Q: What is the target, and where does the binder sit on it?

A: It is C.MjaVP, a putative control protein from Methanocaldococcus jannaschii, or possibly one domain of it. The site is a mostly helical surface, rich in hydrophobic side chains, with some charged and polar ones among them. Every structure and outcome here is computed, and none rests on a binding measurement.

Q: The target sequence is: MSKSGNKNQNCPKCNNSPWIQRANNFIAQNQNVQTGTKEYYQVEAVKYLLNNGHCGIDCRAKISDIIKGINYPKNREAFQHEVLIPLKQYGIIATLVYPGRKGGVFIPCNNDEIKKVAKQVFKRIESELENLEGSATGVQNIKNLANSLKTTVHNLKNTI

The starting design, a 63-residue minibinder, is: MLDKEKLAEKVKEYMKEYGFSEDDIASVITLVILEEIRDQGIKVTPLEFANIYDIVEYILNNQ

Predicted starting complex, target first:
Amino acid sequence: MSKSGNKNQNCPKCNNSPWIQRANNFIAQNQNVQTGTKEYYQVEAVKYLLNNGHCGIDCRAKISDIIKGINYPKNREAFQHEVLIPLKQYGIIATLVYPGRKGGVFIPCNNDEIKKVAKQVFKRIESELENLEGSATGVQNIKNLANSLKTTVHNLKNTI
Amino acid sequence: MLDKEKLAEKVKEYMKEYGFSEDDIASVITLVILEEIRDQGIKVTPLEFANIYDIVEYILNNQ
């Protein structure tokens, strides 16, 4: 008899990556945090990602699944601010965030995955500047600024 | 270092001062962030750039 047929978790692990090492160090350094604090839930989220094989850009966890899995008590927006954003700033996780609530959270396997996320951000920035340049009727200094910032975007692209 | 509260205030000022509609807000946020990166001479690594839309999302949710 099947266990509801839900055993399709097949994502490969990315062992020994710098992100895995930082994740393990973060857990070790925060063993004594008080239950219920934001730091506690940061640790629980990292453990969730490791234990459920969410390593790699193609093995993303849904934000809602993490919230449920660690029994996080607040809403999704609080989770993003208290847990996900700090973990990204610590260099432990990455996210792909698309319109709506389609979040994807993962521990990166290598720098190429970070570059892929950055390239998607670059494409969005180019689109936003083109929209402003085309639609900034009557605001010449904004139109000029948008055009000049295309050079900034080009330079950022070359560093990625 | 990008200060998202400062950027959120600057977006409000740009929206009001220049009369942008809500349809333009994502583009205005993008412009304000890039302007700050340029003006502060901030070097942005691929990791930092990948995370820049955390700031965008914060600002969108606080308008």

The first trial is F49L. What does that change?

A: Phe49, in the binder's third helix, packs against target Ala118, Val121, Phe122, Ile125, Leu156 and Ile160. With leucine there, predicted affinity falls. The variant cannot be placed reliably on the target, so its contacts are unknown. Leucine is still hydrophobic, which suggests that shape matters here too.

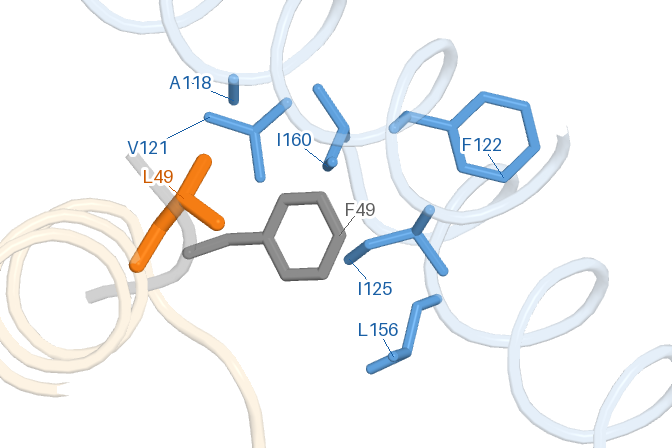
F49L overlaid on the earlier pose, with the old side chain gray, the new one orange, and target residues including Ala118, Phe122 and Leu156 blue. Dashes in these pictures mark polar contacts in a single prediction; a bond that most other predictions lack is treated as absent in the text.

Q: What about Y58N, farther along that helix?

A: Binder Tyr58 rests against target His81. The edit is predicted to be deleterious, and the binding arrangement is uncertain. Asparagine is shorter and has no ring, so it probably cannot offer the histidine the same broad surface.

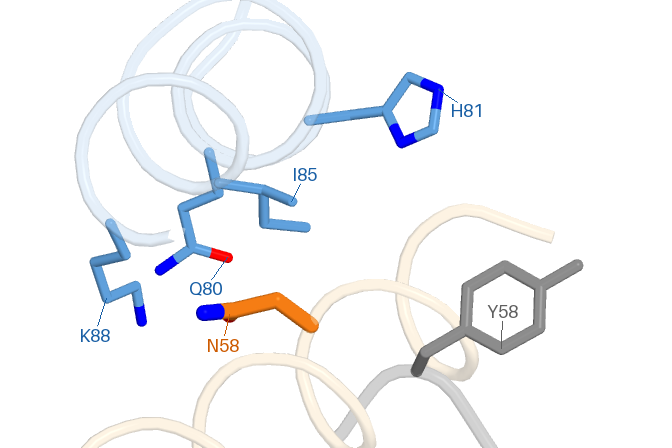
Y58N with target Gln80, His81, Ile85 and Lys88.

Q: How does Y18S fare?

A: Tyr18, in the binder's first helix, lies against target Val139 and Ile142 and hydrogen-bonds to Asn141. The serine variant is a poorer predicted binder, with no dependable placement. Serine keeps a hydroxyl, but likely lacks the reach and nonpolar surface to cover this patch.

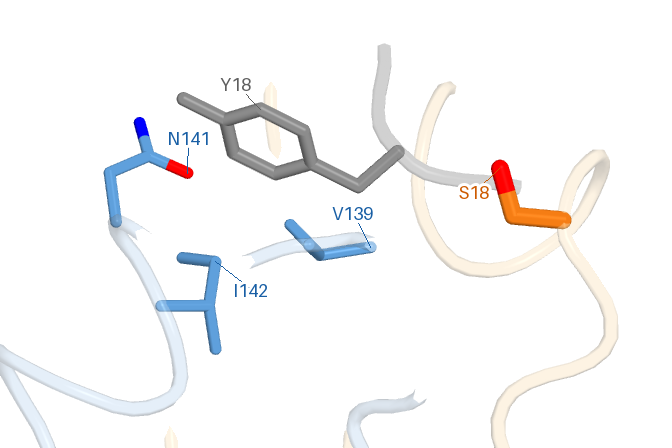
Y18S overlaid on the earlier pose, with target Val139, Asn141 and Ile142.

Q: And L34G, in the binder's second helix?

A: Leu34 sits among target Ile125, Leu129, Leu149 and Val153. Predicted affinity falls, and no clear complex emerges. Glycine removes the side chain and makes the backbone more flexible, so it may both leave a hydrophobic gap and loosen the helix.

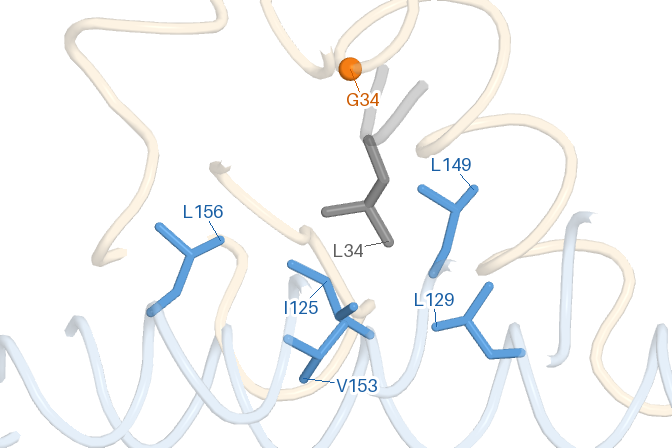
L34G overlaid on the earlier pose, with target Ile125, Leu129, Leu149 and Val153.

Q: What happens with N51T?

A: Asn51, in the binder's third helix, leans on target Lys88. Threonine is predicted to be deleterious, and leaves the binder's position in doubt. It branches close to the backbone, and may not lie along the lysine as asparagine does.

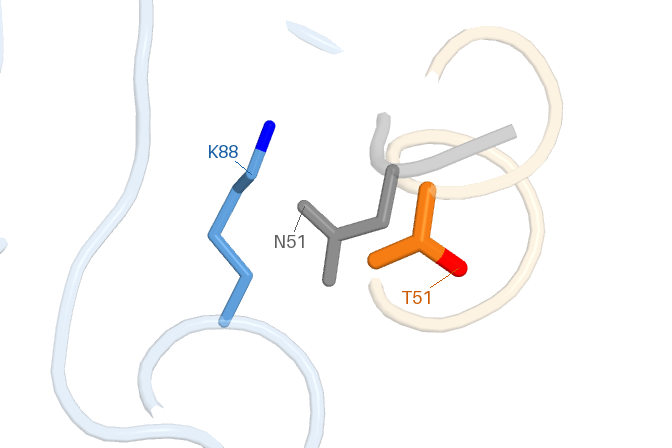
N51T beside target Lys88.

Q: D23K reverses a charge. What follows?

A: Asp23, in the binder's second helix, has no consistent contact with the target. The lysine variant is a poorer predicted binder and has no well-defined pose. Contacts do not explain this, though a change in overall charge or helix stability might contribute.

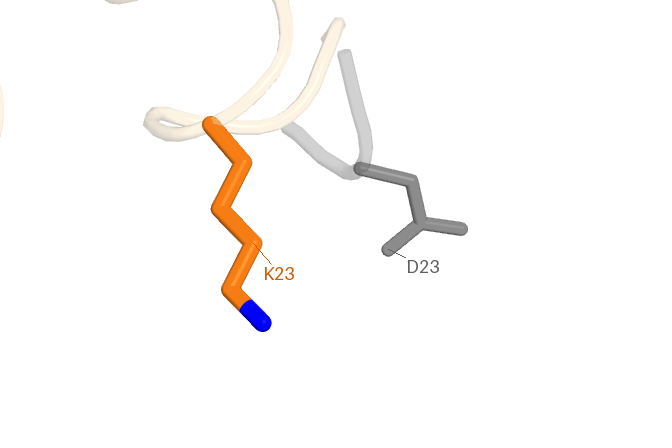
D23K overlaid on the earlier pose, with no target residue near enough to show.

Q: What does N51W do?

A: It swaps binder Asn51, which touches target Lys88, for a bulky aromatic residue. Predicted affinity falls, and the modelled complex is too uncertain to read. Tryptophan can pack along a lysine's carbon chain, but this position may prefer a compact amide.

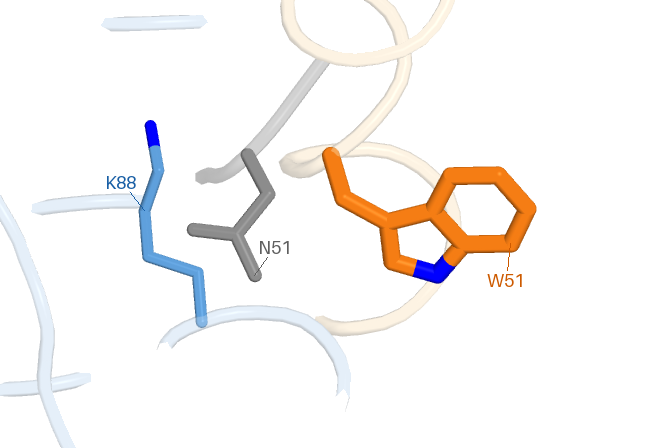
N51W beside target Lys88.

Q: How about D54P?

A: Asp54, in the binder's third helix, contacts target Ile85 and Lys88 and forms a salt bridge with the lysine. Proline is predicted to be deleterious, with no trustworthy pose. It removes the negative charge and also lacks the backbone NH that a helix uses for hydrogen bonding. Either loss could be responsible.

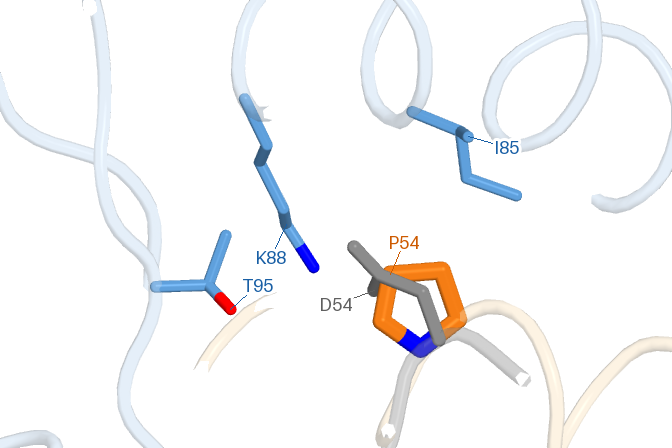
D54P with target Ile85, Lys88 and Thr95.

Q: And Y53Q, next door?

A: Binder Tyr53 lies across target Val121, Arg124 and Ile125. Glutamine makes a poorer predicted binder whose placement is unresolved. A tyrosine ring can cover both hydrophobic side chains and the stem of an arginine, which a flexible, polar glutamine probably does less well.

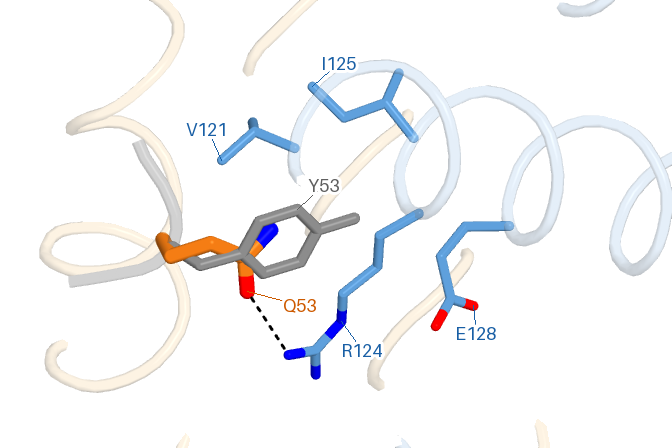
Y53Q with target Val121, Arg124, Ile125 and Glu128.

Q: What comes of A26R?

A: Ala26, in the binder's second helix, only grazes target Glu128. With arginine, predicted affinity falls. There is no reliable structure to show whether it pairs with the glutamate. Its length or positive charge may be awkward at this edge of the site.

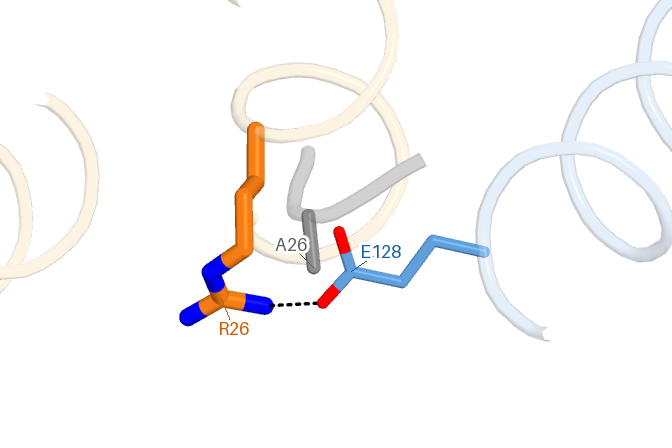
A26R near target Glu128.

Q: How does N51F compare with the best design so far?

A: That is still the starting design, with binder Asn51 against target Lys88. Phenylalanine is predicted to be deleterious, and gives no settled binding mode. Since threonine and tryptophan also lose to asparagine, its particular shape and polarity may matter more than size alone.

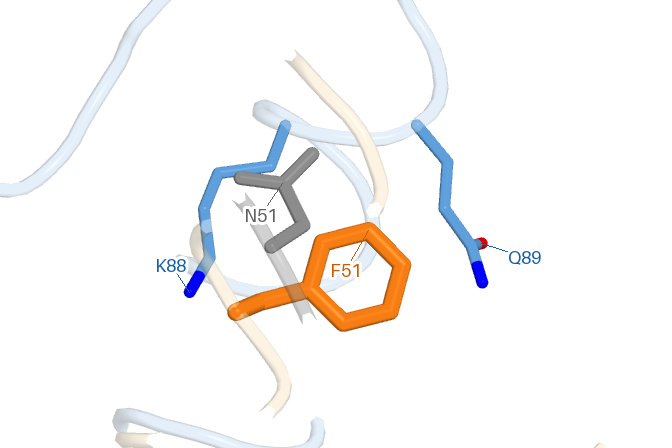
N51F with target Lys88 and Gln89.

Q: What about F49V?

A: Binder Phe49 spans target Ala118, Val121, Phe122, Ile125, Leu156 and Ile160. With valine, predicted affinity rises sharply, and this variant becomes the best design so far.

Val49 touches just Ala118, Val121 and Phe122 on the target, but contacts appear elsewhere. Binder Ile37 meets target Leu156, binder Pro46 rests on target Lys115, and binder Asn61 hydrogen-bonds to target His81. A plausible reading is that compact valine lets the surrounding binder surface settle onto the target, whereas phenylalanine and leucine both project too far. A residue can touch less while the whole interface fits better.

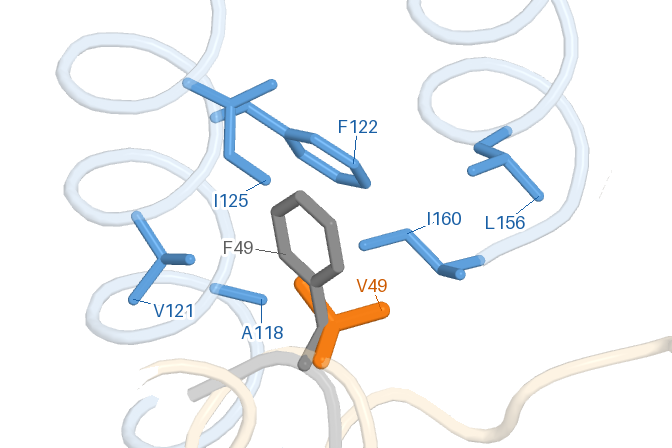
F49V with target Ala118, Val121, Phe122, Ile125, Leu156 and Ile160.

Q: With Val49 carried forward, what does R38E do?

A: Arg38, in the binder's second helix, hydrogen-bonds to target Ser148 and lies against Leu149. The glutamate variant is a poorer predicted binder, so arginine stays.

Glu38 trades those contacts for a hydrogen bond to target Thr152. Binder Asp24 and Ser27 gain hydrogen bonds to target Ser135 and the Glu128 backbone, respectively. Binder Val44 replaces Ile37 against target Leu156, and binder Asn61 loses its bond to target His81. Arginine's long chain, offering both packing and a polar tip, seems to support the better arrangement.

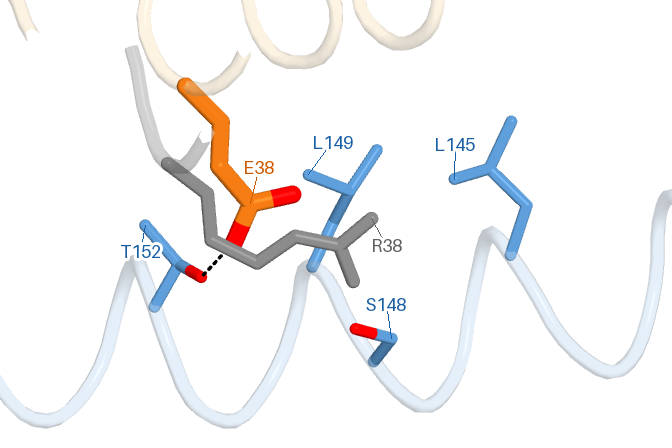
R38E with target Leu145, Ser148, Leu149 and Thr152.

Q: How does D24E turn out?

A: Asp24, early in the binder's second helix, makes only glancing contact with target Ser135. The edit is predicted to be beneficial and joins F49V in the best design so far. Glu24 hydrogen-bonds to that serine, and the backbone of binder Ser27 gains a hydrogen bond to target Glu128, while the bond from binder Asn61 to target His81 is lost. The extra methylene probably brings the same charged group within reach of the serine hydroxyl.

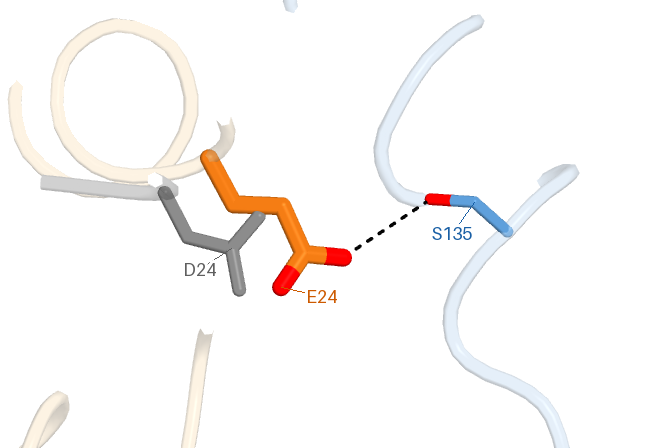
D24E beside target Ser135.

Q: And A26T on that design?

A: Binder Ala26 just brushes target Glu128. Predicted affinity rises with threonine, and the edit is kept. Thr26 only skims target Arg124 and Glu128, so the contacts do not explain the gain. A small polar group may suit this edge better than a long cationic one, although arginine was tried on an earlier design.

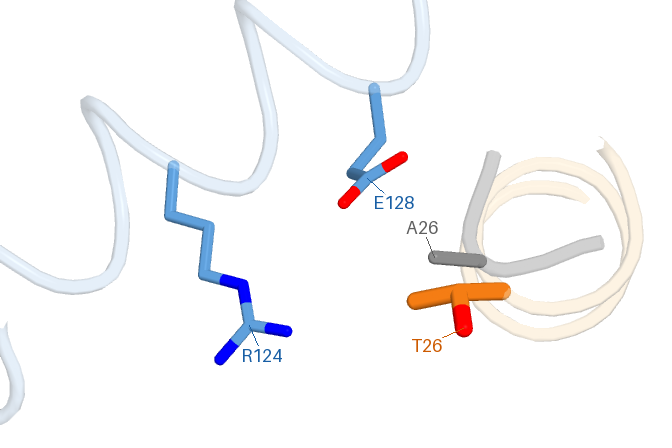
A26T with target Arg124 and Glu128.

Q: What is the effect of P46E?

A: Pro46, at the start of the binder's third helix, now sits against target Lys115 and Ile160. Predicted affinity falls steeply, so proline stays. The variant has no credible placement, even though glutamate could in principle pair with the lysine. Proline's rigid, nonpolar ring may both supply packing and set the start of the helix.

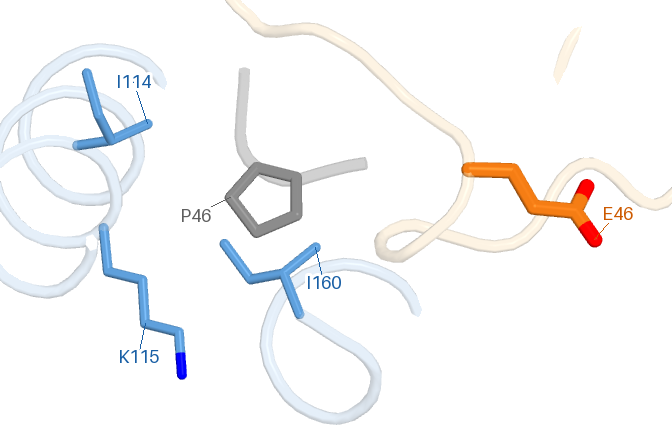
P46E overlaid on the earlier pose, with target Ile114, Lys115 and Ile160.

Q: How does Y53H fare?

A: Binder Tyr53 covers target Val121, Arg124 and Ile125. The histidine variant is a far poorer predicted binder and is not kept. Its position on the target is unclear. Together with the glutamine result, this suggests that the patch needs tyrosine's larger, more hydrophobic ring.

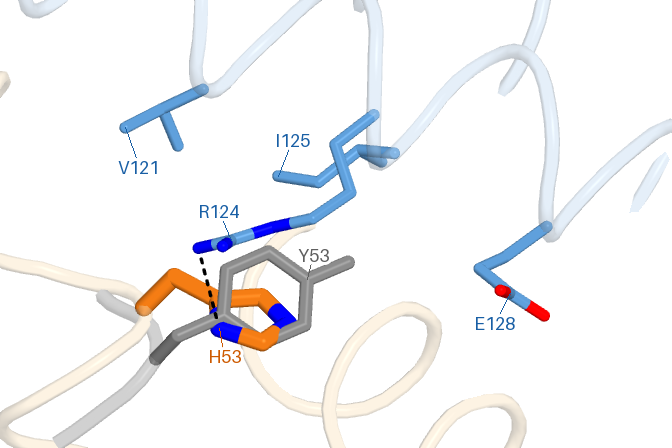
Y53H with target Val121, Arg124, Ile125 and Glu128.

Q: Which design is best overall?

A: It is F49V+D24E+A26T, a far better predicted binder than the start, with a confidently modelled interface. Its sequence is: MLDKEKLAEKVKEYMKEYGFSEDEITSVITLVILEEIRDQGIKVTPLEVANIYDIVEYILNNQ

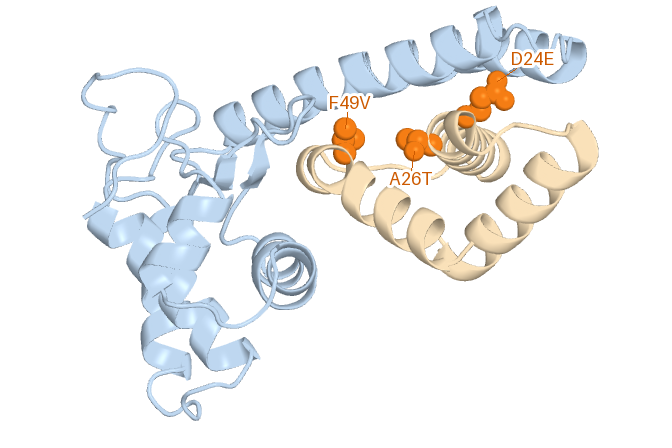
The final complex, with the target pale blue, the binder pale orange, and the side chains changed by F49V+D24E+A26T as orange spheres.

Q: What does this target want from a binder?

A: The predictions favor a closely fitted hydrophobic center. Binder Leu31 and Leu34 cover the target surface around Ile125, Leu129, Leu132 and Leu149, and binder Ile37 reaches target Leu156. Binder position 49 does best with compact valine against target Ala118, Val121 and Phe122, while position 53 favors tyrosine and position 46 proline. On one flank, binder Tyr14, Tyr18 and Phe20 gather around target Ile142.

Around that center, they favor polar side chains of suitable reach: binder Glu24 to target Ser135, binder Arg38 to target Ser148, and binder Asp54 and Asn51 at target Lys88. Threonine is favored at binder position 26. Binder Ser27 hydrogen-bonds to target Glu128 and Asn131, though its role, like that of the other unedited positions, is inferred from contacts alone.

On the binder, the predictions disfavor replacing the tyrosines at 18, 53 or 58 with smaller polar residues, or placing glycine at 34, proline at 54, or leucine or phenylalanine at 49. They also argue against glutamate at 38 or 46, lysine at 23, arginine at 26, and threonine or large aromatics at 51. Many of these variants have uncertain poses, so the predicted preferences are clearer than the reasons for them.